Antibody Fv edits against a BolA family transcriptional regulator

The site on this BolA family transcriptional regulator posed a problem of mixed chemistry. It combined charged groups, hydrophobic helix side chains and the exposed backbone of a strand. A binder had to cover this surface without stranding polar groups that water would otherwise satisfy.

Target sequence: MTPEQLQALIRRSLPDAEVHAEDLTGTRDHWRLTVISEAFEGERLVAQHRMINEALAAQLKDNTIHALSLKTYTPARWAEAN

Starting Fv: VH: QVQLQESGPGLVKPSETLSLTCTVSGGSIGILDYFWGWIRQPPGKGLEWIGSILGPGNINYNPSLKSRVTISVDTSKNQFSLKMNSMTAADTAVYYCARLDTEDDYDDDRYHILTWDYWGQGTLVTVSS VL: QSALTQPPSVSGAPGQRVAISCTGSSAYIGPRNHVHWYQQLPRTAPKLLIYGTNKRPSGVPDRFSGSQSGTSASLVITGLQPEDEADYFCQSNLDGTTEIVFGTGTKVTVL

The two are predicted to dock like this:
Amino acid sequence: MTPEQLQALIRRSLPDAEVHAEDLTGTRDHWRLTVISEAFEGERLVAQHRMINEALAAQLKDNTIHALSLKTYTPARWAEAN
Amino acid sequence: QVQLQESGPGLVKPSETLSLTCTVSGGSIGILDYFWGWIRQPPGKGLEWIGSILGPGNINYNPSLKSRVTISVDTSKNQFSLKMNSMTAADTAVYYCARLDTEDDYDDDRYHILTWDYWGQGTLVTVSS
Amino acid sequence: QSALTQPPSVSGAPGQRVAISCTGSSAYIGPRNHVHWYQQLPRTAPKLLIYGTNKRPSGVPDRFSGSQSGTSASLVITGLQPEDEADYFCQSNLDGTTEIVFGTGTKVTVL
Repeated sequence: MTPEQLQALIRRSLPDAEVHAEDLTGTRDHWRLTVISEAFEGERLVAQHRMINEALAAQLKDNTIHALSLKTYTPARWAEAN
Repeated sequence: QVQLQESGPGLVKPSETLSLTCTVSGGSIGILDYFWGWIRQPPGKGLEWIGSILGPGNINYNPSLKSRVTISVDTSKNQFSLKMNSMTAADTAVYYCARLDTEDDYDDDRYHILTWDYWGQGTLVTVSS
Repeated sequence: QSALTQPPSVSGAPGQRVAISCTGSSAYIGPRNHVHWYQQLPRTAPKLLIYGTNKRPSGVPDRFSGSQSGTSASLVITGLQPEDEADYFCQSNLDGTTEIVFGTGTKVTVL
């Protein structure tokens, strides 16, 4: 997996998503993703994380992604944090 | 009502791997509405979060422990599990499984409320030769 | 080195007021991060006592209250009762994540 492939998969269901991917182990199967999308507006944190889990369900099921750590923001909250 | 129960050995030898399972009843891990986590407490000391899992592969670990911890879920058994490698005497603790609720403050959606609302009874794990 | 620091102990006589502080960095206590409190009676699992800085779950007496200012939070117990003798922990998370931190814990002793 590459960061570009992860962003493309997430953008299938979250077209506006900005995705920052960090390979935690150098093995391209342990990822930290920061995802920014307006789709998170008004959503509980678990629902935001569930949207990403569902976008990557095939890769999680077949162990292409072995571990996934998430940070999620709306664009407004991302701008406040940075 | 949701209930959580830890199971696994109460005694582990130094350098060996701890394996614990949490069985969930009254709720479903597979619907991905809650995070599920492991928290430990050395005797007479404070609480330390070990890690949390939403569903298969969506896992967050305590950075100080991540090199030796694996958390997994078996949705068909409604269970989640902890493995911790290279156990030492410092790892002697009561181990809890718990459910993390992520209720937001919708009156001001700048806030997330993350609380442990259901806990197992805890299981003492002793590391001794 | 906990990210959230509490006094190790506080004490009071029955009927009195005690306060427990929880201090940390702005990553864990701030405008976007609420502090929650747990009561742990001897040999039991922790129980949620206060959430969202100042909210009480059903069944928690109104003598328990919480507040937050800057990078500090406070739990106050008024009308201290013998059954309030327990350990108390604050808890927060890193914004946007489920990375959890607990405070160092405070033993409340009723004299």

All structures and rankings here came from prediction, and no affinity was measured. Numbering runs sequentially along each chain and follows no antibody scheme. Binder residues are marked heavy or light, and unmarked residues belong to the target. Each round edited the running best and was compared with it.

Round 1. The edits were heavy Leu32 to Asp, heavy Asn60 to Asp and light Asp95 to Glu. The leucine in CDR-H1 had rested on Arg50, the asparagine in CDR-H2 had grazed Ser69, and the aspartate in CDR-L3 had formed a salt bridge with Arg77. Predicted affinity increased, and all three edits were carried forward. Heavy Asp32 kept a backbone hydrogen bond to Arg50, heavy Asp60 hydrogen-bonded to Ser69, and the longer light Glu95 reached Tyr73 while retaining its salt bridge. Added negative charge plausibly suited the basic site, though no edit could be credited individually.

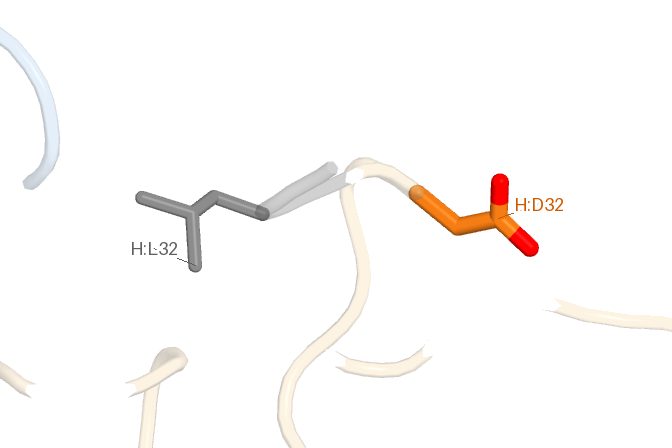
Heavy Leu32 to Asp is shown with the old binder laid onto the new pose, the old side chain gray and the new one orange; target residues, blue in other close-ups, are too distant to draw. The close-ups each come from a single predicted structure, whose polar contacts are dashed; the discussion ignores those that don't recur across predictions.

Round 2. Heavy Phe35 to Val, heavy Ile59 to Trp and light Leu94 to Tyr were combined. The phenylalanine had covered Val46 and His49, the isoleucine had paired its backbone with Leu68, and the leucine had brushed Lys71. The variant ranked far lower. Light Tyr94 lay against Lys71, but heavy Val35 and heavy Trp59 hardly reached the target. Losing both helix packing and strand pairing probably outweighed the new contact.

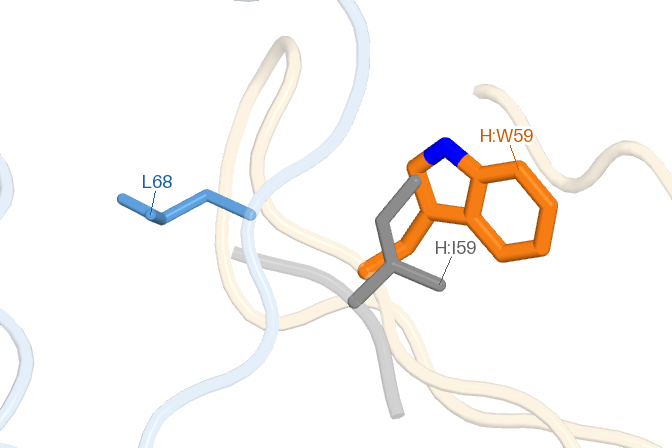
Heavy Ile59 to Trp is shown with target Leu68.

Round 3. This round made heavy Phe35 to His, heavy Leu54 to Trp and heavy Asp104 to Tyr. The first two residues had sat on Val46 and His49, with the leucine also meeting Arg50, while the aspartate had skimmed the Gly42 to Arg44 loop. Predicted affinity decreased sharply. No reliable complex was modelled, so it was only a conjecture that added polarity or bulk disturbed the packing on the helix.

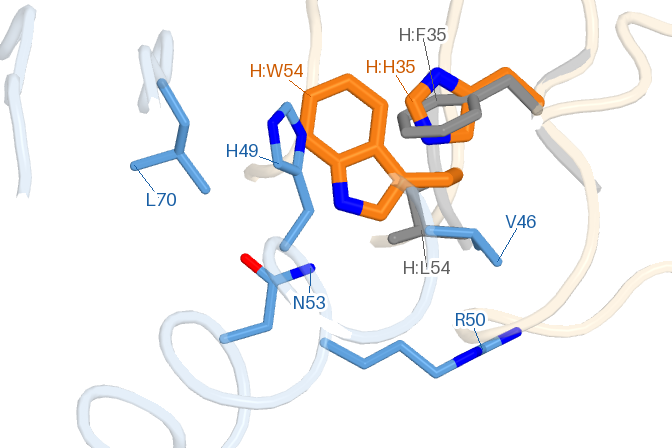
Heavy Leu54 to Trp and heavy Phe35 to His are laid onto the earlier pose, with target Val46, His49 and Arg50.

Round 4. The edits were heavy Asn58 to Met, heavy Thr102 to Tyr and light Gly96 to Ser. The asparagine had hydrogen-bonded to His49 and Asn53 while touching Leu68 and Leu70. The threonine, in CDR-H3, had contacted Leu45, and the glycine backbone had bonded to His49 and Thr72. The design ranked far below the running best. Its placement was too uncertain to assign contacts or a cause, although methionine lacks the amide that made the side-chain bonds.

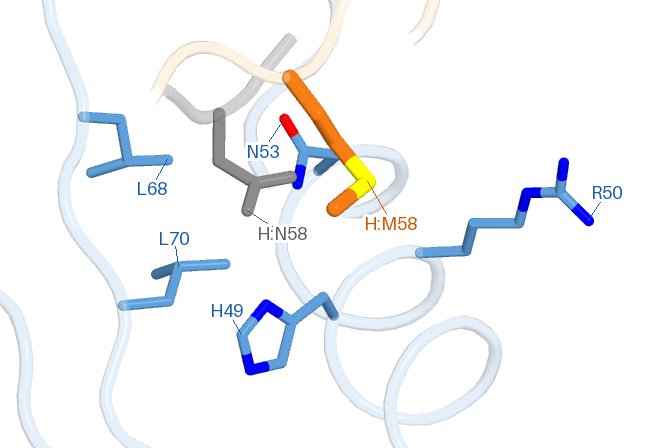
Heavy Asn58 to Met is shown with target His49, Asn53, Leu68 and Leu70.

Round 5. Heavy Asp60 to Gly, made alone, removed the side chain that had hydrogen-bonded to Ser69. A large decrease in predicted affinity followed. The glycine only brushed Leu68, and nearby heavy Asn58 lost its hold on Asn53 and Leu68. The aspartate therefore appeared to steady this stretch of CDR-H2 as well as supplying its own bond.

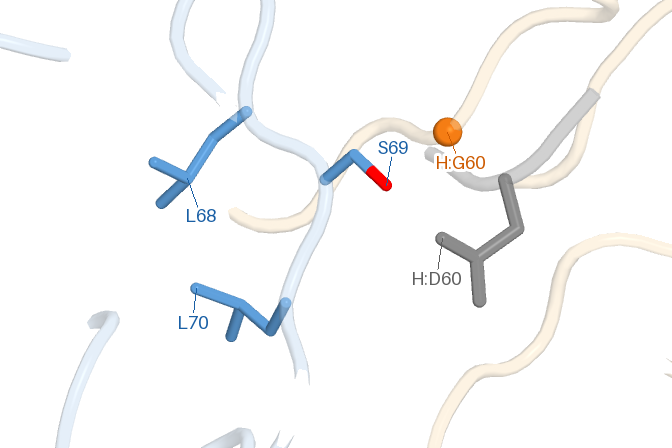
Heavy Asp60 to Gly is shown with target Leu68, Ser69 and Leu70.

Round 6. Heavy Asn58 to Thr, heavy Thr102 to Ala and light Gly96 to Tyr replaced residues that had engaged His49 and Asn53, Leu45, and His49 and Thr72, respectively. The variant ranked lower. Heavy Thr58 kept the bonds to Asn53 but not His49, and heavy Ala102 made little contact. Light Tyr96 gave up its backbone bonds and leaned on Tyr73, while CDR-H3 lost salt bridges to Arg44. The new aromatic contact apparently did not repay these losses.

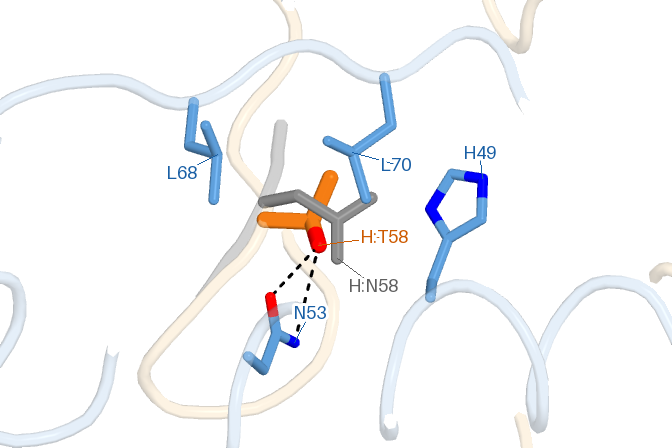
Heavy Asn58 to Thr is shown with target His49, Asn53, Leu68 and Leu70.

Round 7. Light Leu94 to Glu changed a residue that had only grazed Lys71. Predicted affinity increased, and the variant became the running best. The glutamate formed a salt bridge with Lys71, which likely turned a poorly used position into a charge match. Elsewhere, heavy Asp60 paired with target Arg32 and heavy Arg110 with Glu80, although heavy Asp101 released Arg44.

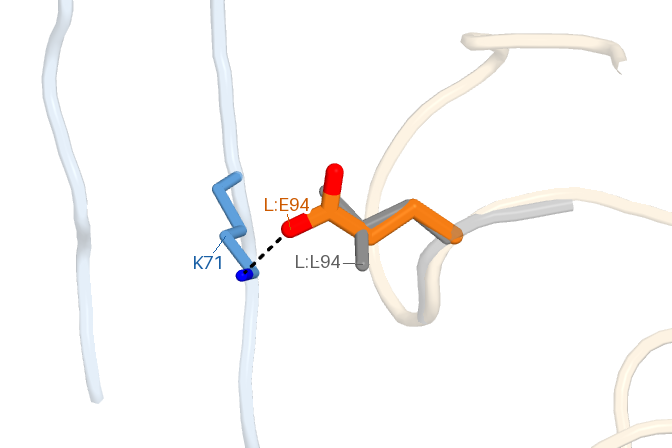
Light Leu94 to Glu is shown with target Lys71.

Round 8. Heavy Asp33 to Tyr accompanied heavy Asn58 to Ala. The aspartate had touched Val46 and formed a salt bridge with Arg50, and the asparagine had bonded to His49 and Asn53. The pair ranked much lower. Heavy Tyr33 lay against Arg50 and heavy Ala58 against Leu60 and Leu68, with none of those polar bonds left. Packing seemed a poor substitute, though the two effects were not separated.

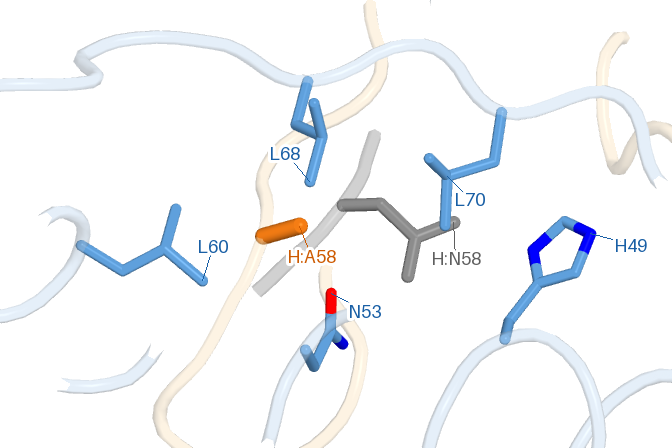
Heavy Asn58 to Ala is shown with target His49, Asn53, Leu60 and Leu68.

Round 9. Light Gly96 to Val was the sole edit, at the residue whose backbone had bonded to His49 and Thr72. Predicted affinity decreased greatly. The valine touched Lys71 and Tyr73, but the backbone bonds disappeared and heavy Asn58 lost its bond to His49. Glycine, with no side chain and unusual torsional freedom, probably allowed a close approach that valine could not reproduce.

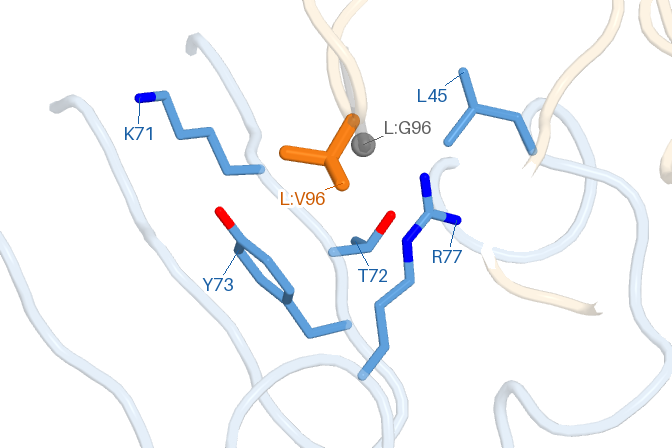
Light Gly96 to Val is shown with target Lys71, Thr72 and Tyr73.

Round 10. The edits were heavy Asp32 to Asn, heavy Asp104 to Tyr and light Gly96 to Asn. These residues had contacted Arg50 through the backbone, Arg44 through packing, and His49 and Thr72 through the backbone, respectively. The result ranked far lower. Heavy Asn32 kept its bond, heavy Tyr104 covered Gly42 and Arg44, and light Asn96 still paired with Thr72. However, both light Asn96 and heavy Asn58 lacked bonds to His49. That loss, or the removal of two negative charges, may have been responsible.

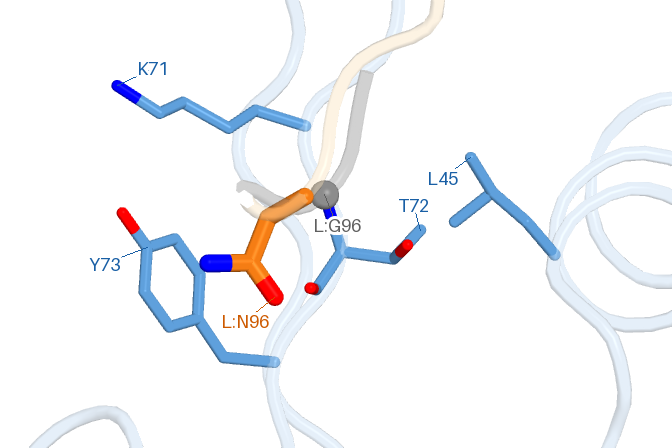
Light Gly96 to Asn is shown with target Lys71, Thr72 and Tyr73.

Round 11. Heavy Asn58 to Thr, heavy Asp60 to Leu and heavy Thr102 to Leu were made together. The asparagine had bonded to His49 and Asn53, the aspartate to target Arg32 and Ser69, and the threonine to the Val46 backbone. Predicted affinity showed a steep decrease. Heavy Thr58 again held Asn53 without His49, heavy Leu60 merely rested on Ser69, and heavy Leu102 spread across Arg44, Leu45 and Val46. The broader packing apparently could not replace the lost polar bonds.

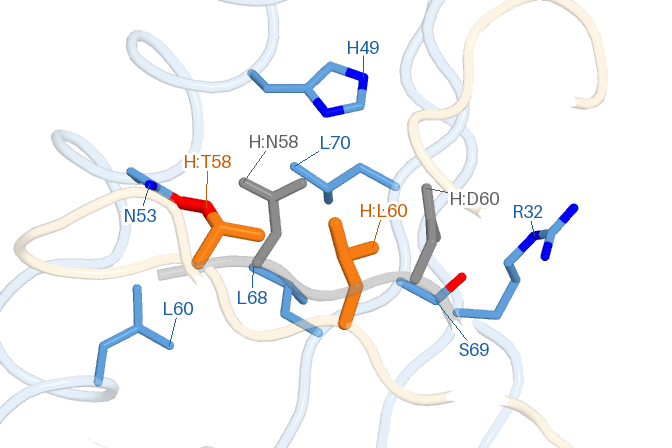
Heavy Asn58 to Thr and heavy Asp60 to Leu are shown with target Arg32, His49, Asn53 and Ser69.

Round 12. This round combined heavy Asp32 to Gly, heavy Asp60 to Ser and light Glu95 to Asp. The old residues had engaged Arg50, target Arg32 and Ser69, and Tyr73 and Arg77, respectively. The design fell far down the ranking. Heavy Gly32 preserved the backbone bond, and light Asp95 kept Arg77 but lost Tyr73. Heavy Ser60 made almost no contact. The result was consistent with a need for aspartate there, without isolating it.

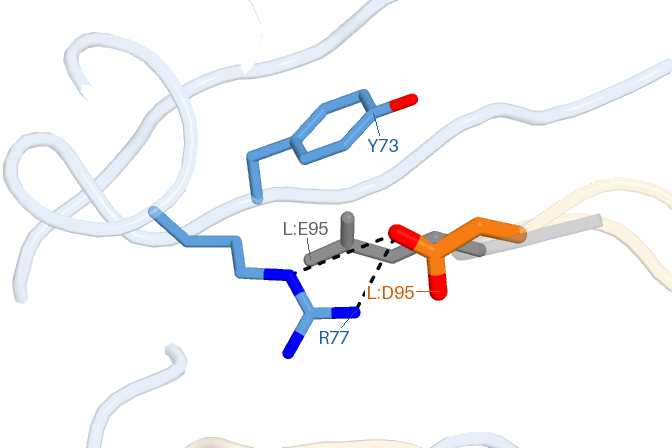
Light Glu95 to Asp is shown with target Tyr73 and Arg77.

Round 13. Heavy Asp32 to Ser and light Gly96 to Arg altered residues whose backbones had bonded to Arg50 and to His49 and Thr72, respectively. Predicted affinity decreased markedly. The complex could not be modelled with confidence. A large cation near Lys71 and Arg77 was a plausible liability, but remained unconfirmed.

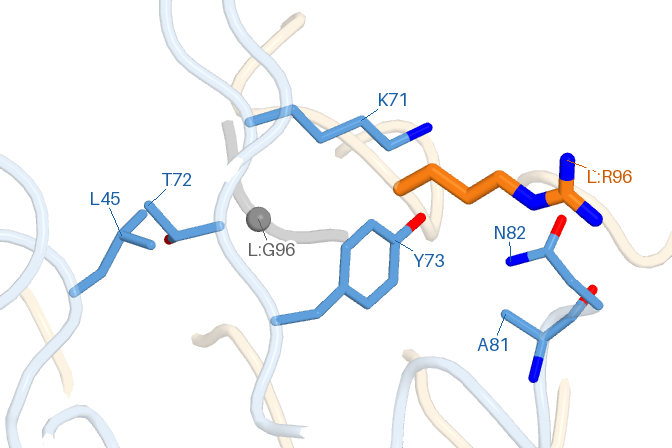
Light Gly96 to Arg is laid onto the earlier pose, with target Lys71, Thr72 and Tyr73.

Round 14. Heavy His112 to Asn changed a CDR-H3 residue that had touched Arg44 and Leu45 and bonded to the Leu45 backbone. The ranking was essentially unchanged, and the edit was not kept. The asparagine retained only the packing against Leu45, while heavy Phe35 gained contact with that leucine and light Gly96 bonded further to Thr72. The histidine's extra contacts were apparently dispensable or offset.

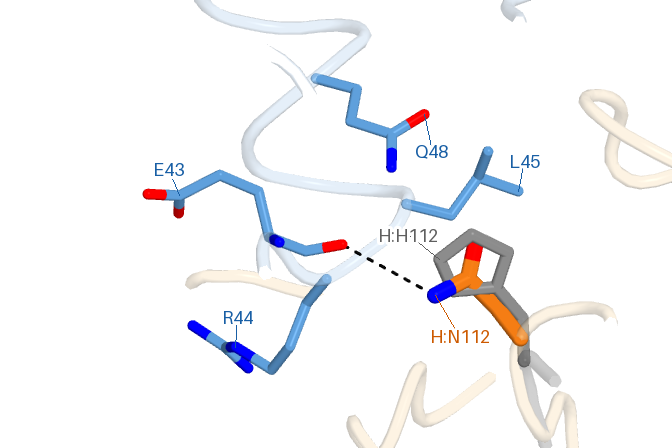
Heavy His112 to Asn is shown with target Arg44 and Leu45.

Round 15. Heavy Pro56 to Glu was paired with heavy His112 to Asn. The CDR-H2 proline had made no consistent target contact, and the histidine had engaged Arg44 and Leu45. This variant ranked higher, and both edits entered the running best. Heavy Asn112 again touched Leu45, while heavy Glu56 had no persistent partner. Since the asparagine alone had been neutral, the gain pointed to the glutamate, alone or in combination. Contacts did not explain it, though long-range attraction or altered loop flexibility might.

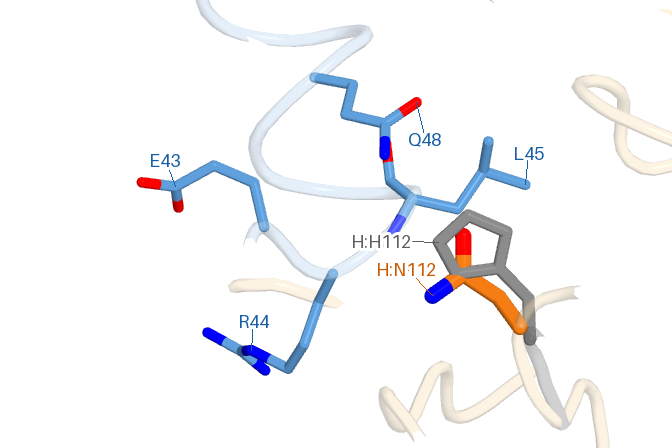
Heavy His112 to Asn is shown with target Arg44, Leu45 and Gln48.

Round 16. The edits were heavy Asp33 to Trp and light Glu95 to Gln. The aspartate had bridged Arg44 and Arg50, and the glutamate had paired with Arg77 beside Tyr73. Predicted affinity decreased substantially. Heavy Trp33 lay on Arg50, and light Gln95 scarcely reached its former partners. Neutralizing both carboxylates probably left the arginines poorly compensated.

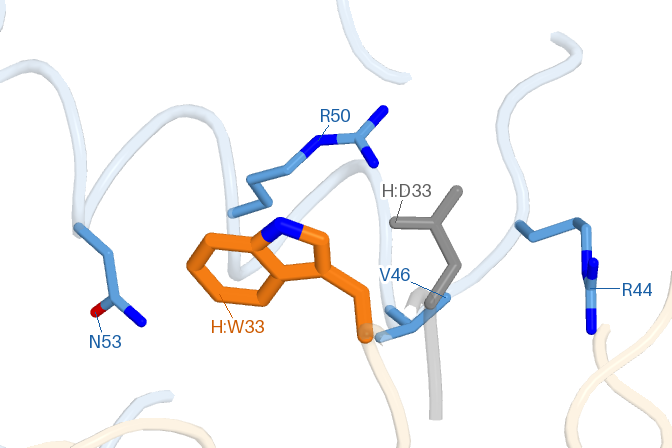
Heavy Asp33 to Trp is shown with target Arg44, Val46 and Arg50.

Round 17. Heavy Tyr106 to Arg replaced a CDR-H3 ring that had rested on Gly42. Predicted affinity stayed about level, and the tyrosine was retained. The arginine found no lasting partner, suggesting that this peripheral contact contributed little.

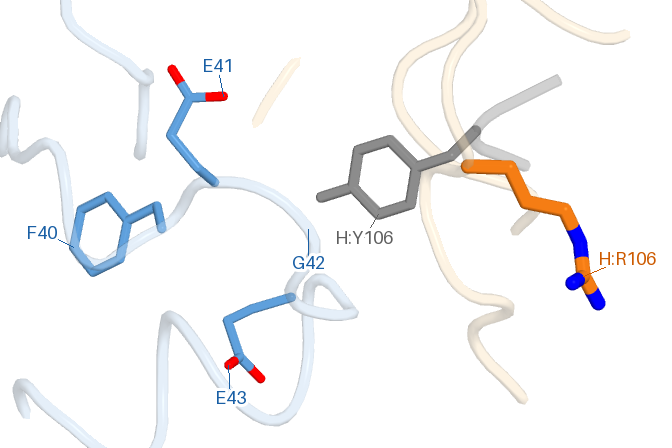
Heavy Tyr106 to Arg is shown with target Glu41, Gly42 and Glu43.

Round 18. Heavy Asp33 to Lys reversed the charge of the residue that had bridged Arg44 and Arg50 and touched Val46. The variant ranked far lower. The lysine only skimmed Val46, and contacts with His49, Leu45 and target Arg32 were lost elsewhere. Together with the tyrosine and tryptophan variants, this suggested a need for negative charge, with lysine probably adding repulsion.

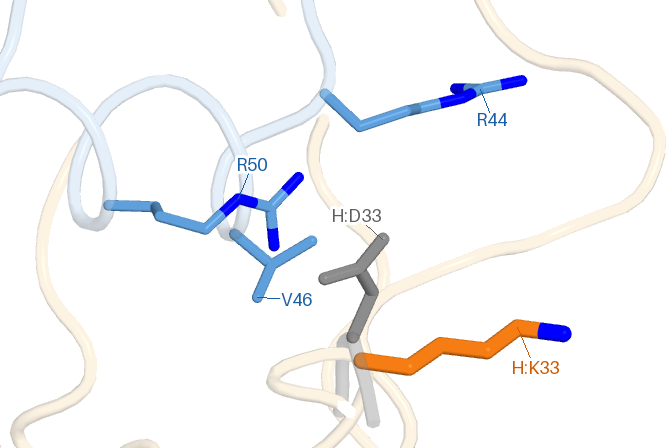
Heavy Asp33 to Lys is shown with target Arg44, Val46 and Arg50.

The best design overall came from round 15 and ranked far higher than the start. It carried heavy Leu32 to Asp, heavy Pro56 to Glu, heavy Asn60 to Asp, heavy His112 to Asn, light Leu94 to Glu and light Asp95 to Glu, and its interface was predicted with confidence.

Final Fv: VH: QVQLQESGPGLVKPSETLSLTCTVSGGSIGIDDYFWGWIRQPPGKGLEWIGSILGEGNIDYNPSLKSRVTISVDTSKNQFSLKMNSMTAADTAVYYCARLDTEDDYDDDRYNILTWDYWGQGTLVTVSS VL: QSALTQPPSVSGAPGQRVAISCTGSSAYIGPRNHVHWYQQLPRTAPKLLIYGTNKRPSGVPDRFSGSQSGTSASLVITGLQPEDEADYFCQSNEEGTTEIVFGTGTKVTVL

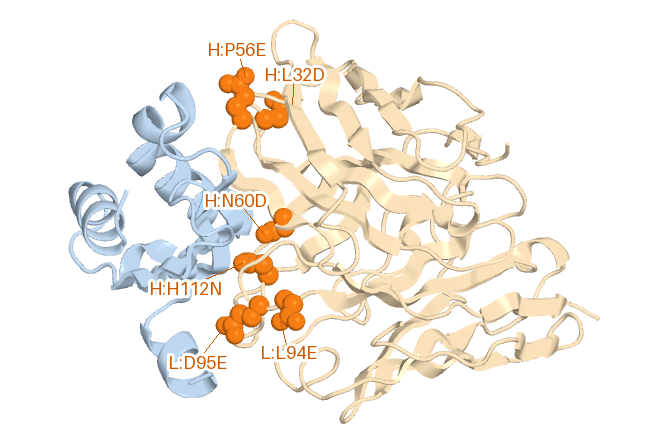
The final complex is shown with the target pale blue, the binder pale orange and the side chains that differ from the start as orange spheres.

The predictions favored carboxylates facing the target's basic residues: heavy Asp33 at Arg44 and Arg50, heavy Asp60 at target Arg32 and Ser69, light Glu94 at Lys71, and light Glu95 at Arg77. They also favored glycine at light 96, whose backbone met His49 and Thr72. Single edits supported heavy 33 and 60 and light 94 and 96 directly.

Combined edits gave less direct support for keeping the amide of heavy Asn58 at His49 and Asn53, the backbone pairing of heavy Ile59 with Leu68, hydrophobic heavy Phe35 and heavy Leu54 over Val46 and His49, and the small hydroxyl-bearing heavy Thr102 at Leu45 and Val46. Heavy 106 and 112 tolerated the substitutions tried. The predictions disfavored removing or reversing the paired negative charges, adding a side chain at light 96, and trading specific hydrogen bonds for hydrophobic bulk.